Improving a nanobody against a bacterial cupin domain protein

The target is a bacterial cupin domain-containing protein, possibly shown here as a single domain. The binding site runs along a strand near its N-terminus, continues into an arginine-rich loop, and includes residues near the C-terminus.

Target sequence: MTLGRTIIRPGKRSPRHRHNTCEEVLYVLRGRVRHSVGEESVVLESGDTLTITAGVFHNAANIGHEDADVIVAYSTGQRDFELEQP

Starting nanobody: QVQLQESGGGLVQAGGSLRLSCAASGSIFGIYLMGWYRQAPGKEREFVAGIIFGDIPLYADSVKGRFTISRDNAKNTVYLQMNSLKPEDTAVYYCAVDLHDDGWTDNGFTTDLDYWGQGTQVTVSS

In silico complex, binder last:
Amino acid sequence: MTLGRTIIRPGKRSPRHRHNTCEEVLYVLRGRVRHSVGEESVVLESGDTLTITAGVFHNAANIGHEDADVIVAYSTGQRDFELEQP
Amino acid sequence: QVQLQESGGGLVQAGGSLRLSCAASGSIFGIYLMGWYRQAPGKEREFVAGIIFGDIPLYADSVKGRFTISRDNAKNTVYLQMNSLKPEDTAVYYCAVDLHDDGWTDNGFTTDLDYWGQGTQVTVSS
């Protein structure tokens, strides 16, 4: 298991990527994000969660006015990382 | 506040090797990305290599297979082993740190990072 915290500034985004070897669960501590999952997206706010299955491209875009502060958990201790567009 | 100290630059002939190091100090909790950018005369600063959260190395295409990034977590230090150096690798190499997961995009790495070192010159002669 891996547990982490990611922070995205207002108007910015993380890159589209995937993990082929693990699942990801996230919990929004603070902020408002549009999280892509494959070809779809969902808006998440404080207290919301999302599960992303292995092999699915995803990213988070901060659509709010404050830092987006997100707790992330991965089902492996050695996650892989593959950018959609290298 | 994070302070970055680069070392290891110098002059080397083509085909040679150099090892850069960057030690981070100060308020180092929450570092998401730590790595190297470079700037050649007359060009824009570009990403070279980095380590993101979880010890995942990332490389620019132009250095893949020649450069290796590693990290010593006990010393908060990253190393860039540069092998098979070419004249095109001549640049000032900057250590950079980002506390946020937004210093890079779907189409590349940005230069909008939180902290920068002073830079170390690498010169590769033909």

Residues are numbered sequentially along each chain, without an antibody numbering scheme. All structures and binding effects here are computed predictions and may not hold in an experiment.

At the start, the nanobody's CDR3 lies along target residues T6 to R9, and its D98, D102 and D114 form salt bridges with target R9. CDR2 rests against target R79 and F81. Each round mutates the reference, meaning the best design so far, and is compared with it.

The first round makes N107->D in CDR3, and the predicted effect is negative. The asparagine has no lasting contact with the target, yet the aspartate variant cannot be placed with confidence. The contacts do not explain this.

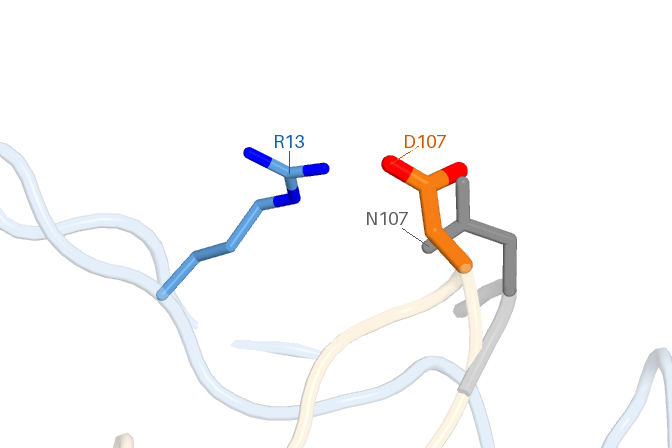
N107->D beside target R13, with the old side chain in gray, the new one in orange and target residues in blue. Here and below, any dashes link polar atoms that lie close in one sampled model; only those that persist from model to model count as bonds in the text.

Next, Y32->E in CDR1 is predicted to be very harmful. The tyrosine only grazes target T6, and with glutamate no reliable binding pose emerges. A negative charge may be poorly suited to this spot beside the strand.

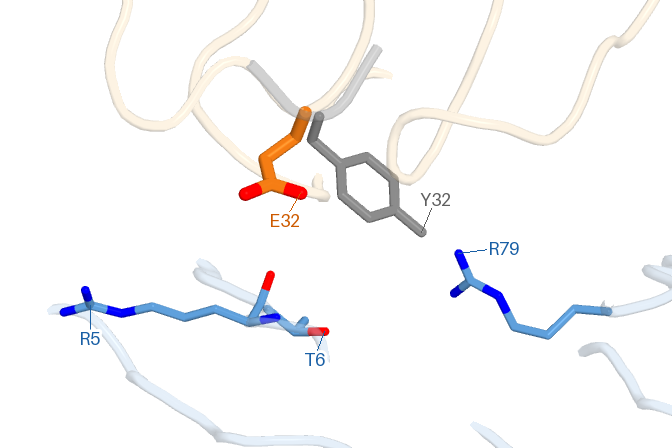
Y32->E with target R5, T6 and R79.

At the same position, Y32->K is predicted to be helpful. Lysine hydrogen-bonds to the backbone of target R5, probably because its long side chain can bring a donor to the strand, which glutamate cannot offer. Elsewhere, nanobody H100 gains a hydrogen bond to target D67 and nanobody D101 gains one to the backbone of target I7, while nanobody F53 loses several contacts. Y32->K enters the reference.

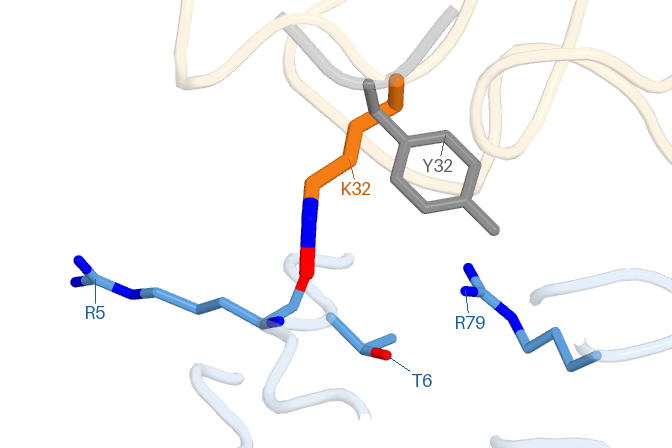
Y32->K with target R5, T6 and R79.

D106->S in CDR3 is predicted to be harmless, with no real gain. The aspartate only brushes target P15, R16 and Q85, and serine settles against target L83 instead. Apparently little is at stake in that exchange, and the reference keeps D106.

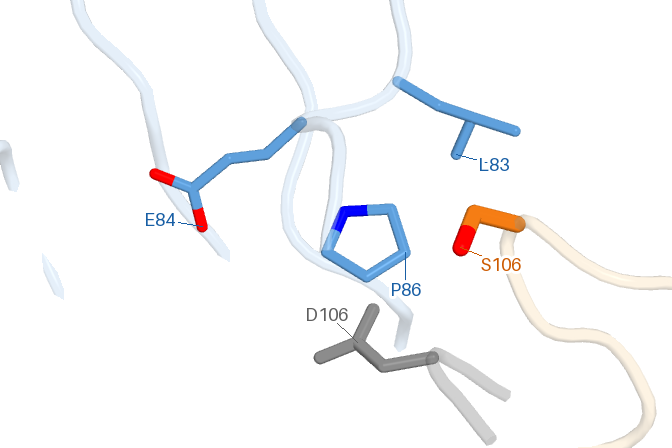
D106->S with target L83, E84 and P86, the old binder laid onto the new pose.

For D98->E in CDR3, the predicted effect is strongly negative. The aspartate forms a salt bridge with target R9, whereas the glutamate variant has no dependable pose. Since the charge is unchanged, the extra methylene probably does not suit the geometry around this arginine.

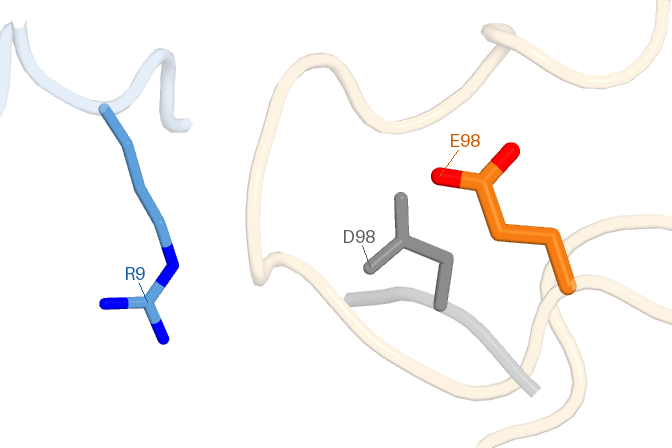
D98->E with target R9.

The CDR3 pair H100->D/D102->L is predicted to be very harmful. In the reference, H100 lies against target I7 and R9 and hydrogen-bonds to target D67. D102 touches target I8 and K12 and holds both the side chain and backbone of target R9. The variant's placement is uncertain, and this round cannot separate the two mutations.

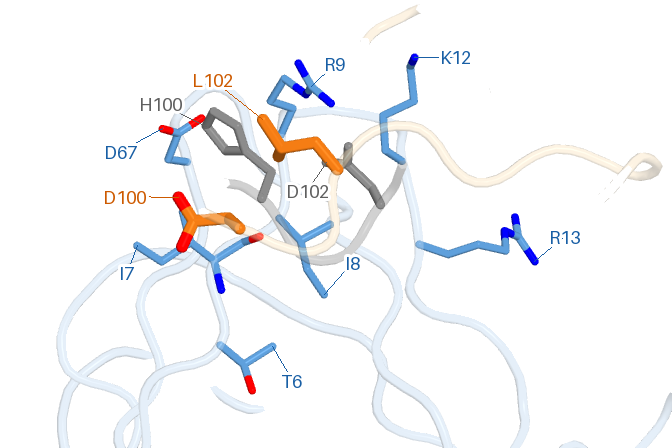
H100->D/D102->L laid onto the earlier pose, with target I7, I8, R9, K12 and D67.

The conservative D102->E has a negative predicted effect. Glutamate keeps the aspartate's contacts, but nanobody D112 loses its backbone hydrogen bond to target R9, and CDR2 rearranges its contacts with target R79. The longer side chain may nudge its neighbors, though the contacts give no clear cause.

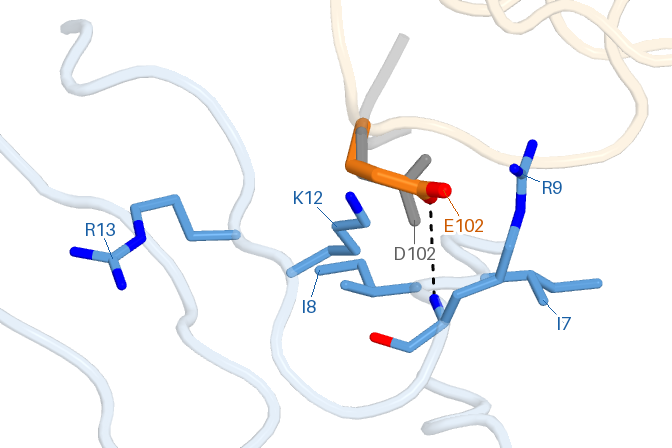
D102->E with target I8, R9 and K12.

On its own, H100->D is predicted to be very harmful, again leaving no trustworthy pose. Aspartate removes the ring that lies against target I7 and R9, and would probably repel target D67. This mutation is enough to account for the earlier pair's result, so the effect of D102->L remains unknown.

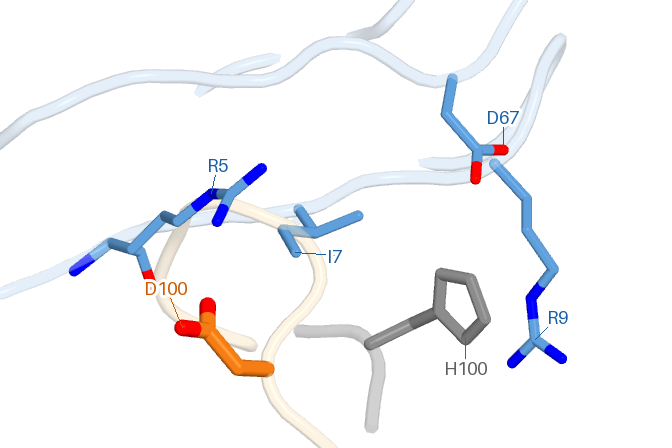
H100->D laid onto the earlier pose, with target I7, R9 and D67.

With K32->R/F53->P, spanning CDR1 and CDR2, the predicted effect is negative. Arginine preserves the hydrogen bond to the backbone of target R5. Proline gives up the phenylalanine's packing against target R79 and F81, making only a backbone hydrogen bond to R79, and nanobody D112 loses its hydrogen bond to target R9. The missing aromatic ring is a plausible cause, but it is not tested alone.

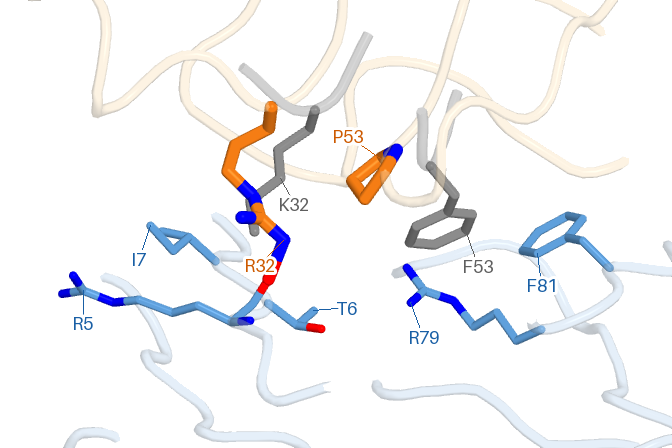
K32->R/F53->P with target R5, R79 and F81.

The next round combines I52->W/D106->E and is predicted to be helpful. In CDR2, isoleucine touches only target F81, while tryptophan also covers target P15 and L83. In CDR3, glutamate reaches what aspartate merely approached: it forms a salt bridge with target R13, hydrogen-bonds to the backbone of target R16 and lies against target P15 and Q85.

These gains seem to outweigh the glutamate's closeness to the like-charged target E84 and a lost salt bridge between nanobody D112 and target K12. Either mutation or both could be responsible, and both join the reference.

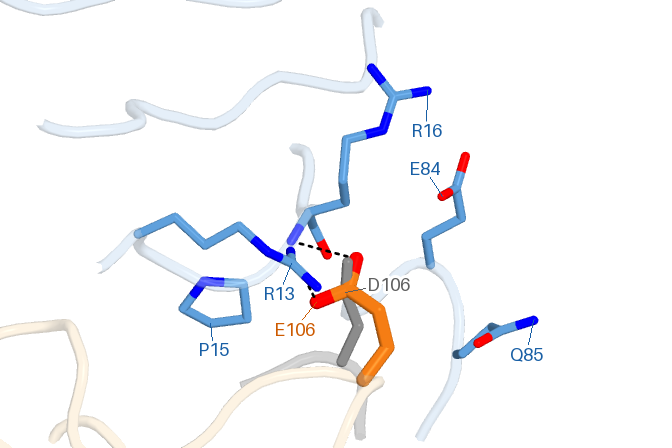
D106->E with target R13, P15, R16, E84 and Q85.

Reversing that charge with E106->K has a strongly negative predicted effect. Lysine retains only a faint contact with target Q85, losing the salt bridge and backbone hydrogen bond. Nanobody T105 also leaves target R13, and nanobody H100 no longer bonds to target D67. A positive charge is probably unwelcome beside the target's arginines here.

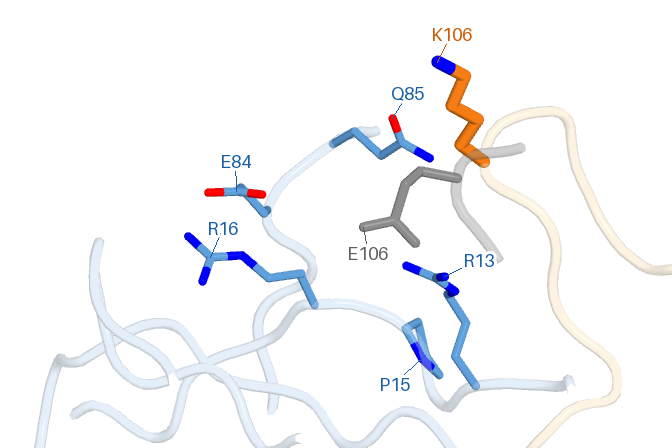
E106->K with target R13, R16 and Q85.

E106->D/N107->K is predicted to be harmful. The shorter acid only skims target R13 and P15, and the lysine puts a positive charge near R13, which asparagine had touched lightly. Lost reach and repulsion could both contribute.

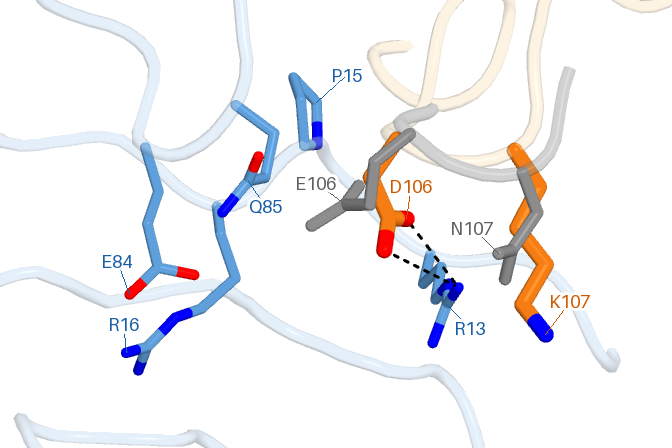
E106->D/N107->K with target R13, P15 and R16.

For L113->M in CDR3, the predicted effect is negative. Leucine has only a marginal contact with target R9, and methionine has no stable one. However, nanobody H100 loses its bond to target D67, and nanobody T105 and E106 lose their hold on target R13. The leucine may therefore help by supporting the shape of CDR3.

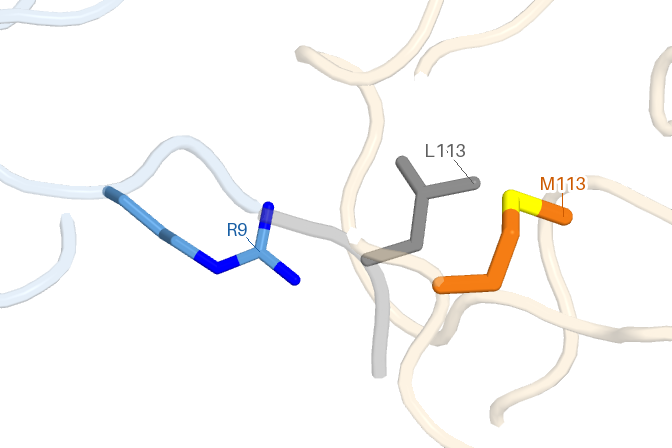
L113->M with target R9.

Tried alone, K32->R is predicted to be neutral. Arginine keeps the backbone hydrogen bond to target R5 and adds packing against it, while nanobody W104 loses contact with target P15 and L83. Either long, basic donor seems to serve, and the reference keeps lysine. This points to proline as the problem in K32->R/F53->P, although the reference has changed since then.

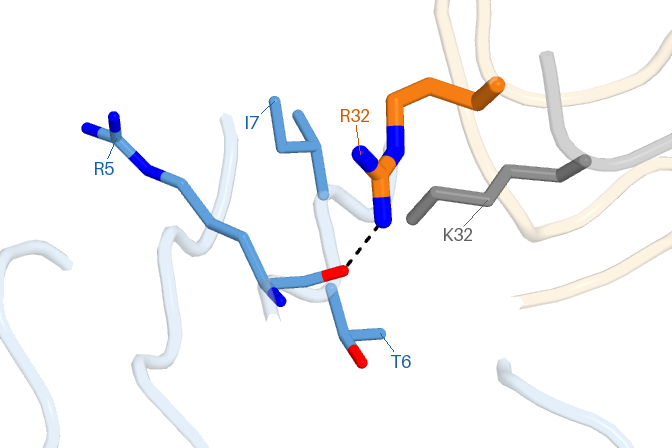
K32->R with target R5, T6 and I7.

F53->W in CDR2 has a strongly positive predicted effect. In the current reference the phenylalanine touches only target F81, whereas tryptophan spans target P15, H17 and F81. These residues all carry rings, and the broader indole probably buries more of their surface. The mutation becomes part of the reference.

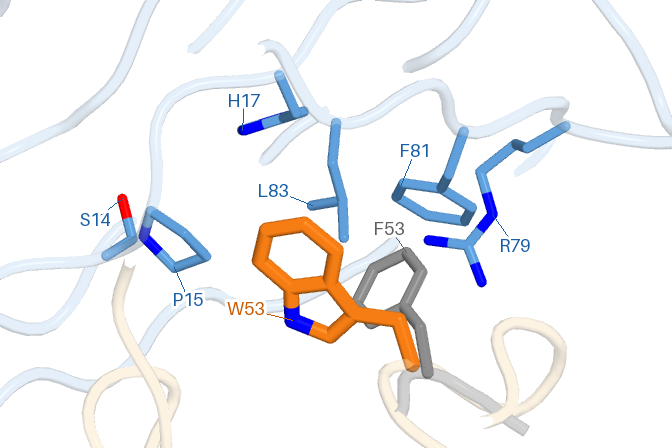
F53->W with target P15, H17 and F81.

W52->R/D101->K is predicted to be very harmful. W52 in CDR2 rests on target P15, while D101 in CDR3 lies against target T6 and hydrogen-bonds to the backbone of target I7. With both replaced, no convincing pose is found. Adding positive charge near an already basic site may be the cause, but neither mutation can be singled out.

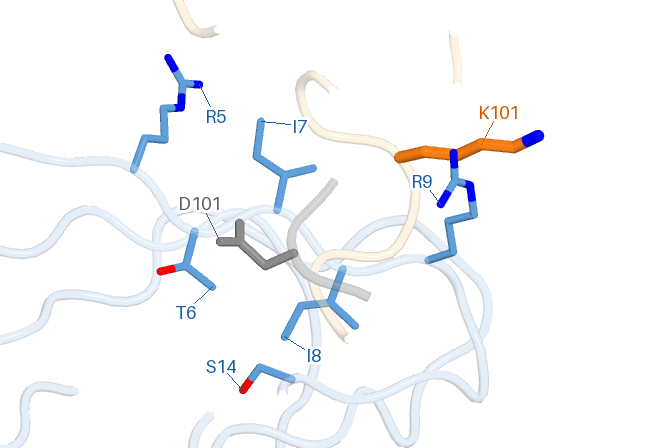
D101->K laid onto the earlier pose, with target T6, I7 and R9.

For D101->N, the predicted effect is strongly negative. Asparagine keeps the same contacts with target T6 and I7, so local contacts do not explain the result. Farther away, nanobody W53 moves from target P15, H17 and F81 to target R79, and nanobody W52 picks up F81. The negative charge may help set the overall pose, which would also fit the lysine result.

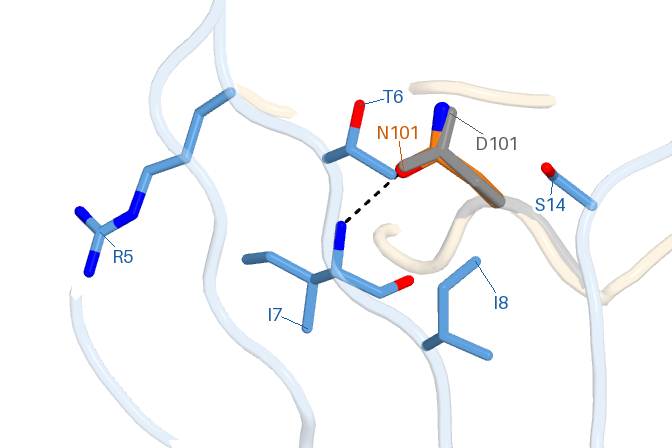
D101->N with target T6, I7 and S14.

E106->Y is predicted to be very harmful. Tyrosine hydrogen-bonds to the backbone of target E84 and touches target P86, but abandons the glutamate's links to target R13, P15, R16 and Q85. Nanobody T105 also loses R13. Together with the other variants at this position, this suggests that both negative charge and reach matter.

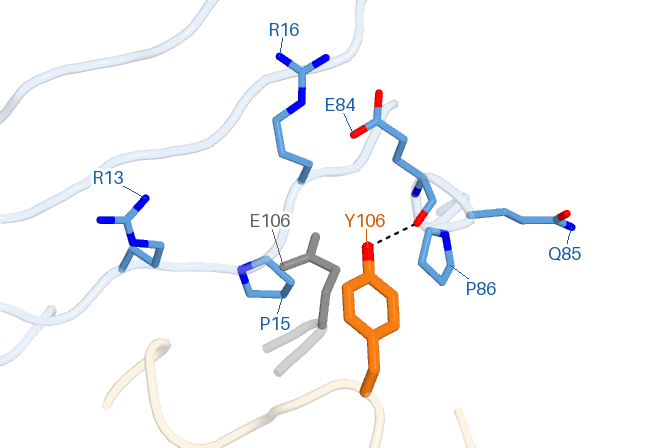
E106->Y with target R13, R16, E84 and P86.

The best design carries Y32->K/I52->W/F53->W/D106->E. It is predicted to bind far better than the starting nanobody, with a confidently modelled interface.

Final nanobody: QVQLQESGGGLVQAGGSLRLSCAASGSIFGIKLMGWYRQAPGKEREFVAGIWWGDIPLYADSVKGRFTISRDNAKNTVYLQMNSLKPEDTAVYYCAVDLHDDGWTENGFTTDLDYWGQGTQVTVSS

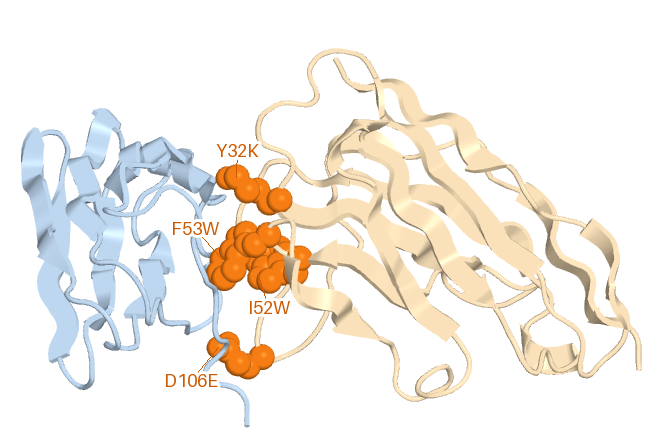
The final complex, with the target in pale blue, the nanobody in pale orange and the side chains that differ from the start as orange spheres.

For this target, the predictions favor an acidic CDR3 with precisely sized side chains. Nanobody D98, D102, D112 and D114 surround target R9, with aspartate preferred to glutamate at 98 and 102. Position 106 favors the longer glutamate, which reaches target R13 and the backbone of target R16. Along the target's strand, the nanobody does best with aspartate at 101, histidine at 100 beside target D67, and lysine or arginine at 32 to bond to the backbone of target R5.

The target patch formed by P15, H17, F81 and L83 favors large aromatic side chains, supplied by nanobody W52, W53 and W104, with the clearest evidence at 53. The predictions argue against acids at nanobody positions 32, 100 and 107, against positive charge near target R13, and against removing the charge at nanobody 101 or 106. They also favor keeping nanobody L113, even though it hardly meets the target.